The target was CoA pyrophosphatase: MSARSQLQQVIAKHRVSAGATQKLPNEWISMNVESNAVRKAAVLILFGSARDTALADGAQAQDLDLLFVERATTLRKHAGQIAFPGGGIDEEDSSVAAAALREAWEETGVDTNGIEVLGHLSETELPVSNFLVTPVLGWWHTESKVHAVDPAESAGVFRAPVAQLLDPKNRLTGVVQRNQQKFTSPAFEFEDRIIWGFTAIVLDRLFTELGWTRPWNTHRELQMA

The starting binder was a nanobody, numbered sequentially along its chain: QVQLVESGGGLVQAGGSLRLSCAASGRTSSIAEMAWFRRAPGKEREFVAAITWKNGRTYYTDSVKGRFTISRDHAKNTVSLQMNSLRPEDTAVYYCAAMSRASRASFLYDSWGQGTRVTVSA

All structures and effects on binding were computed, and none was tested by experiment.

## Variant 1: position 107

The first variant had glycine in place of Phe107, a CDR3 residue whose ring lay against the target's Ala41, Val43, Gly86, Gly87, Leu126, Phe131 and Val133. Predicted affinity decreased sharply, and the starting design remained the parent sequence. No reliable binding arrangement emerged, probably because glycine left this hydrophobic pocket empty.

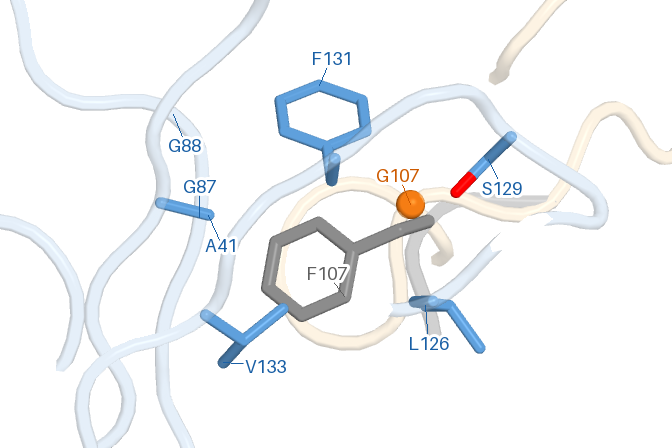
Glycine (new, orange) in place of Phe107 (old, gray), with target residues in blue, including Ala41, Leu126 and Phe131. In every panel, a dashed line is a polar contact in that particular model; the description keeps to bonds found in a majority of the models.

## Variant 2: positions 56 and 107

This variant combined aspartate in place of Gly56, which had no steady target contact, with leucine in place of the pocket residue Phe107. The complex was predicted to be more stable, and the variant became the parent sequence. Leu107 kept most pocket contacts and the backbone hydrogen bond to target Ser129, suggesting that a smaller hydrophobic group sufficed. Asp56 found no partner, but binder Lys54 and Arg101 gained salt bridges to target Asp90 and Glu153, respectively. Neither mutation could be credited alone.

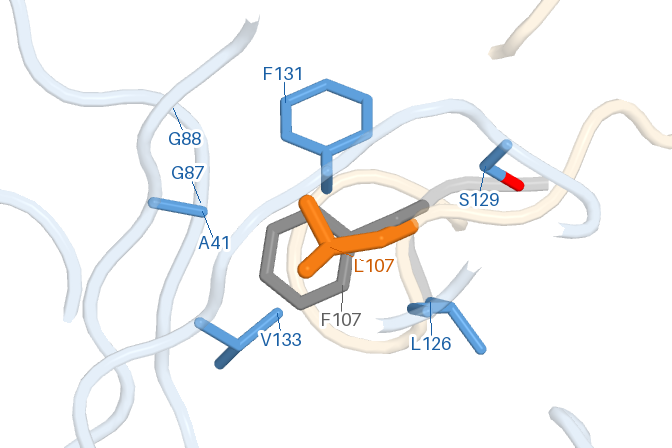
Leucine in place of Phe107, among target Ala41, Leu126, Phe131 and Val133.

## Variant 3: positions 50, 102 and 104

Serine stood in place of Ala50, which grazed target Arg39; valine in place of Ala102, which contacted target Glu153; and leucine in place of Arg104, which formed salt bridges with target Glu103 and Glu106. By the model's reckoning, this was a far weaker binder than the parent sequence, and it was discarded. It could not be placed with confidence. Losing the positive charge beside the glutamates was a plausible cause, though not isolated.

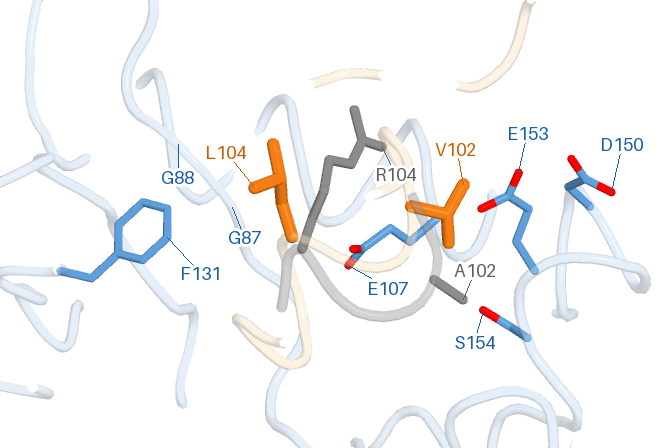
Leucine in place of Arg104 and valine in place of Ala102, with target Glu107, Asp150 and Glu153.

## Variant 4: position 106

Lysine was introduced in place of Ser106, which rested against target Gly80. Computed affinity fell far below that of the parent sequence, so serine stayed. Lys106 reached target Gln81 but lay near target Arg71, where repulsion between positive charges probably outweighed the new contact.

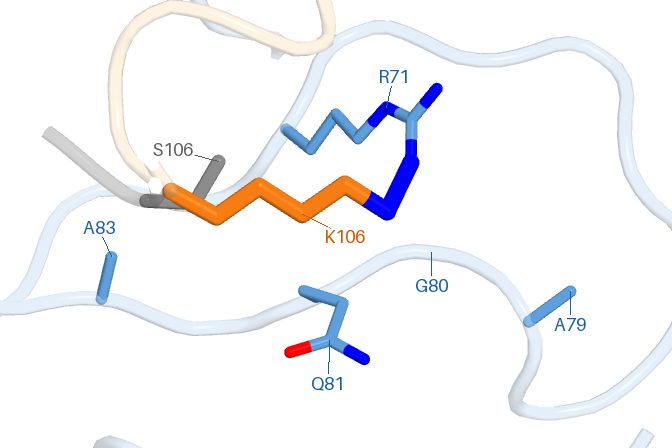
Lysine in place of Ser106, with target Arg71, Gly80 and Gln81.

## Variant 5: positions 103, 106 and 109

The mutations were threonine in place of Ser103, which brushed target Arg71; isoleucine in place of Ser106, beside target Gly80; and aspartate in place of Tyr109, which leaned on target Ser129. The complex was expected to be much less stable, and none was retained. Without a dependable structure, crowding by the branched side chains could not be distinguished from loss of the aromatic contact.

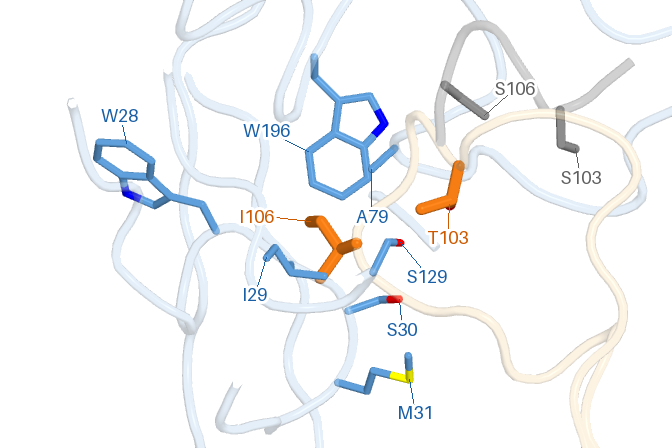
Isoleucine in place of Ser106 and threonine in place of Ser103, overlaid on the parent's pose, with target residues including Trp28, Ala79 and Ser129.

## Variant 6: position 55

This variant carried leucine in place of Asn55, a CDR2 residue in marginal contact with target Glu92. The model rated it a weaker binder, and the parent sequence stood. Leu55 made no lasting contact, and binder Arg101 lost its salt bridge to target Glu153. In this background, leucine apparently offered nothing to offset that loss.

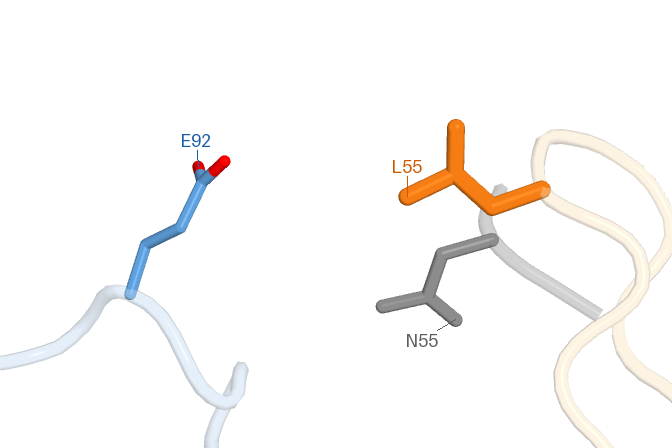
Leucine in place of Asn55, with target Glu92.

## Variant 7: position 104

Lysine was tried in place of Arg104, the partner of target Glu103 and Glu106. Predicted affinity roughly matched that of the parent sequence, which was kept. Lys104 formed both salt bridges, suggesting that positive charge mattered more than arginine's particular shape.

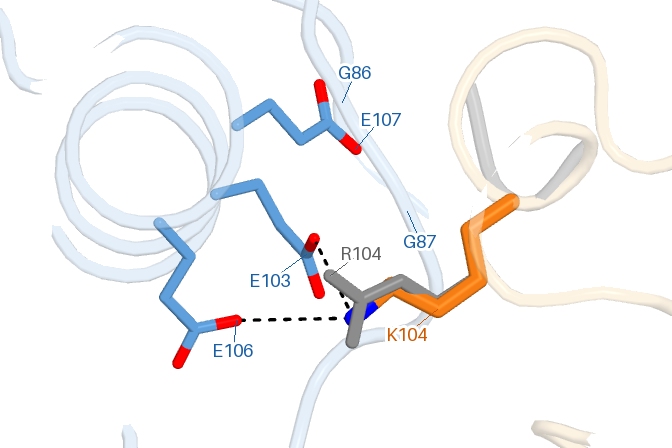
Lysine in place of Arg104, with target Glu103, Glu106 and Glu107.

## Variant 8: positions 30, 57 and 107

Threonine appeared in place of Ser30, which touched target Glu153; glutamine in place of Arg57, salt-bridged to target Glu91; and tryptophan in place of Leu107 in the pocket. The modelled complex was far less stable, and the mutations were dropped. No trustworthy pose resulted. Tryptophan may have been too bulky for the pocket, although the other mutations could have contributed.

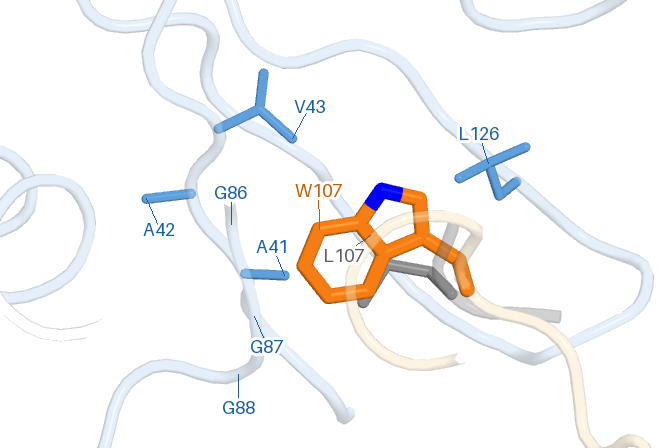
Tryptophan in place of Leu107, with target Ala41, Val43 and Leu126.

## Variant 9: positions 57, 104 and 106

This variant had serine in place of Arg57, which paired with target Glu91; lysine in place of Arg104, which paired with target Glu103 and Glu106; and methionine in place of Ser106, next to target Gly80. The model judged it a stronger binder, and it became the parent sequence.

The binder shifted. Its Ser57 met target Asp90, its Lys104 bridged target Glu103, Glu107 and Glu153, and its Met106 lay against target Gln81. Framework residues Phe37 and Arg45 gained contacts with target Asn130. Methionine plausibly offered lysine's reach without the repulsion from target Arg71, but its contribution was not isolated.

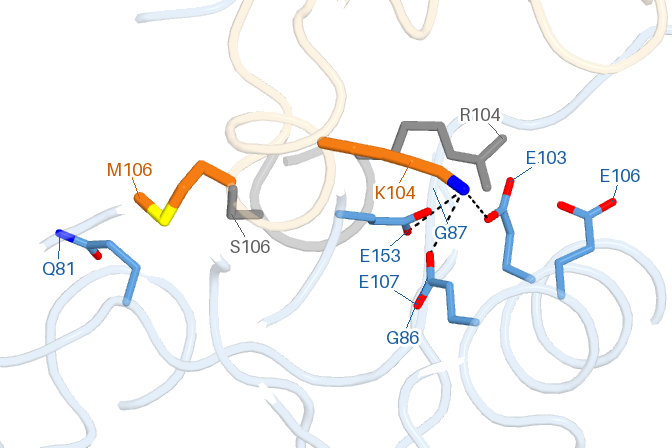
Lysine in place of Arg104 and methionine in place of Ser106, with target Gln81, Glu103, Glu107 and Glu153.

## Variant 10: positions 57 and 107

Histidine in place of Ser57, which touched target Asp90, accompanied aspartate in place of the pocket residue Leu107. Predicted affinity dropped steeply, leaving the parent sequence unchanged. The model found no convincing orientation. Burying a carboxylate among hydrophobic side chains was the likelier cause, though histidine's effect was unknown.

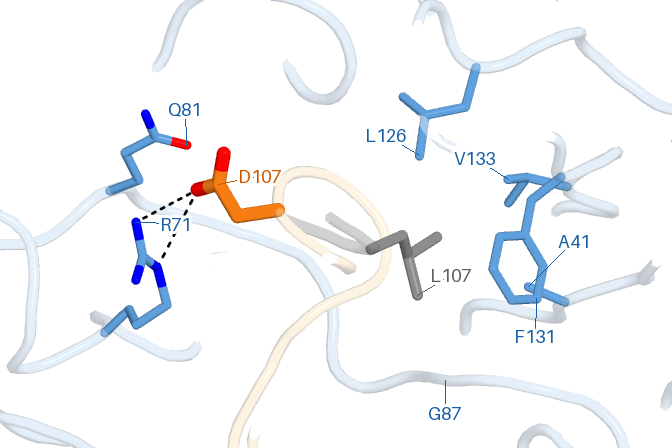
Aspartate in place of Leu107, with target Ala41, Leu126, Phe131 and Val133.

## Variant 11: positions 54 and 101

Histidine was introduced in place of both Lys54, which skimmed target Glu106, and Arg101, which formed a salt bridge with target Asp150 and touched target Ala152 and Glu153. The complex was computed to be much less stable, and neither mutation was kept. His54 had no steady partner, His101 touched only target Glu153, and the framework contacts with target Asn130 rearranged. Being shorter and mostly uncharged, histidine probably suited these acidic surfaces poorly.

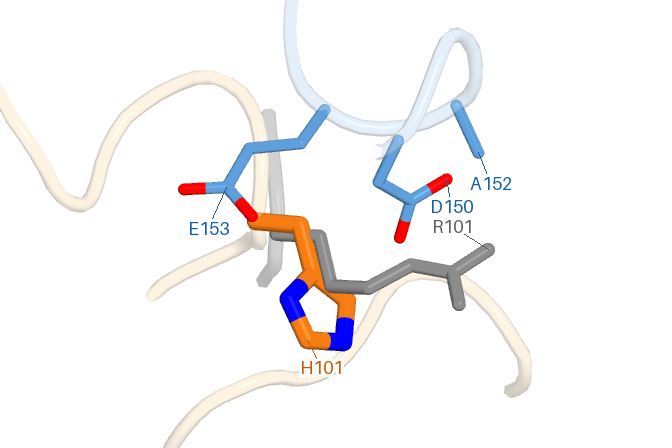
Histidine in place of Arg101, with target Asp150, Ala152 and Glu153.

## Variant 12: position 55

Leucine was again tried in place of Asn55, which now had no steady target contact. By the model's estimate, it gave a stronger binder, which became the parent sequence. In a shifted pose, Leu55 lay against target Asp90 and Glu92, binder Lys54 regained its salt bridge to target Asp90, and binder Arg27 hydrogen-bonded to the backbone of target Ala152. The contrast with variant 6 suggested that leucine's value depended on the mutations acquired in variant 9.

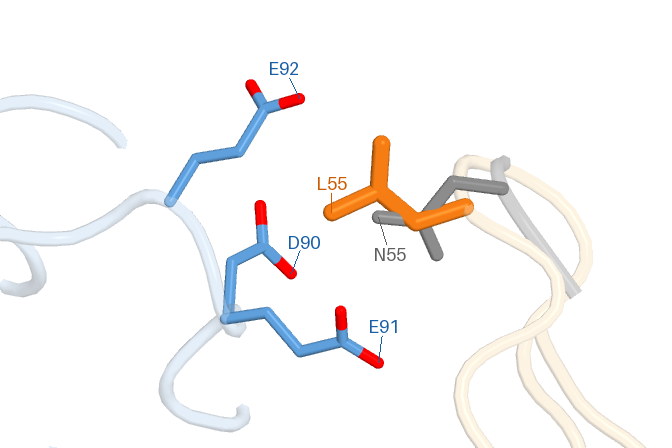
Leucine in place of Asn55, with the earlier binder overlaid on the new pose beside target Asp90, Glu91 and Glu92.

## Variant 13: positions 54 and 106

Glutamine stood in place of Lys54, which bridged target Asp90 and Glu106, and asparagine in place of Met106, which contacted target Glu70, Arg71, Gln81 and Ala83. Computed affinity decreased greatly, and the parent sequence was retained. Both new residues made only glancing contacts, and several hydrogen bonds disappeared elsewhere. Lost charge pairing and looser packing may both have contributed.

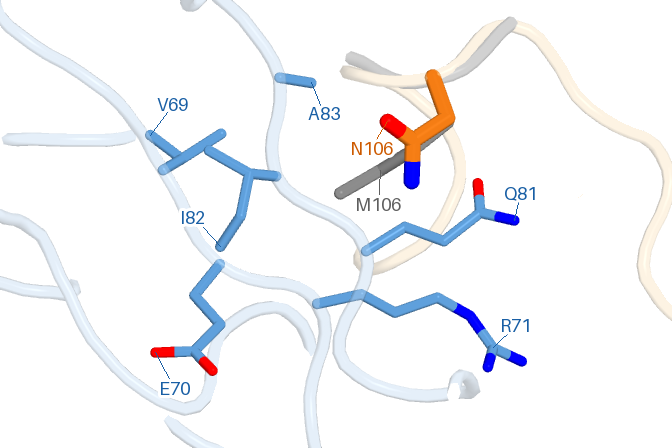
Asparagine in place of Met106, with target Glu70, Arg71, Gln81 and Ala83.

## Variant 14: position 103

This variant had glutamine in place of Ser103, which hydrogen-bonded to target Arg71. The complex was predicted to be far less stable, so serine stayed. Gln103 touched that arginine without the hydrogen bond, while binder Arg27 and Leu55 lost contacts with target Ala152 and Asp90, respectively. The longer side chain probably disturbed the fit.

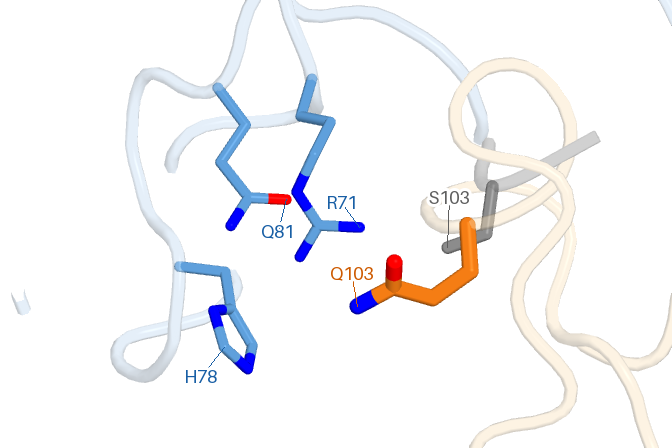
Glutamine in place of Ser103, with target Arg71, His78 and Gln81.

## What the predictions favored

The best design was variant 12, predicted to bind far better than the start, with Leu55, Asp56, Ser57, Lys104, Met106 and Leu107 as its new residues: QVQLVESGGGLVQAGGSLRLSCAASGRTSSIAEMAWFRRAPGKEREFVAAITWKLDSTYYTDSVKGRFTISRDHAKNTVSLQMNSLRPEDTAVYYCAAMSRASKAMLLYDSWGQGTRVTVSA

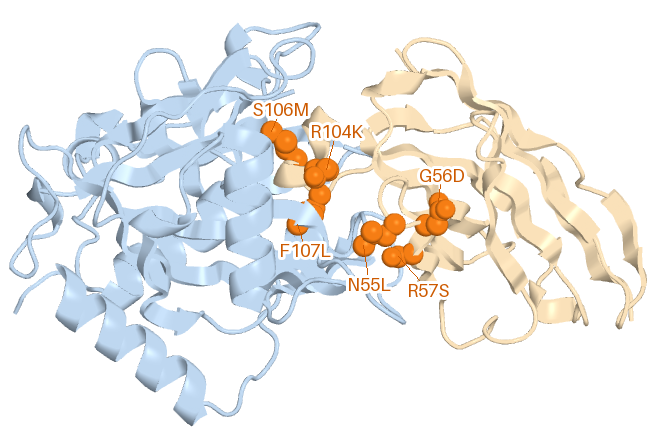
The final complex, with the target pale blue, the binder pale orange and side chains differing from the start as orange spheres.

The predictions favored an interface centered on CDR3. Binder position 107 suited leucine or phenylalanine, filling the pocket lined by target Ala41, Leu126, Phe131 and Val133. Position 104 suited lysine or arginine facing target Glu103 and Glu106, and position 101 an arginine facing target Asp150. Near target Arg71, the preference was for a small hydrogen-bonding serine at binder position 103 and a long, uncharged methionine at 106. In CDR2, Lys54 paired with acidic target residues, while leucine at 55 helped only in the later background.

The predictions argued most directly against emptying the pocket at binder position 107, placing positive charge at 106 and lengthening the side chain at 103. Tryptophan or aspartate at 107, and loss of positive charge at 54, 101 or 104, also appeared unfavorable, although each was seen only alongside other mutations.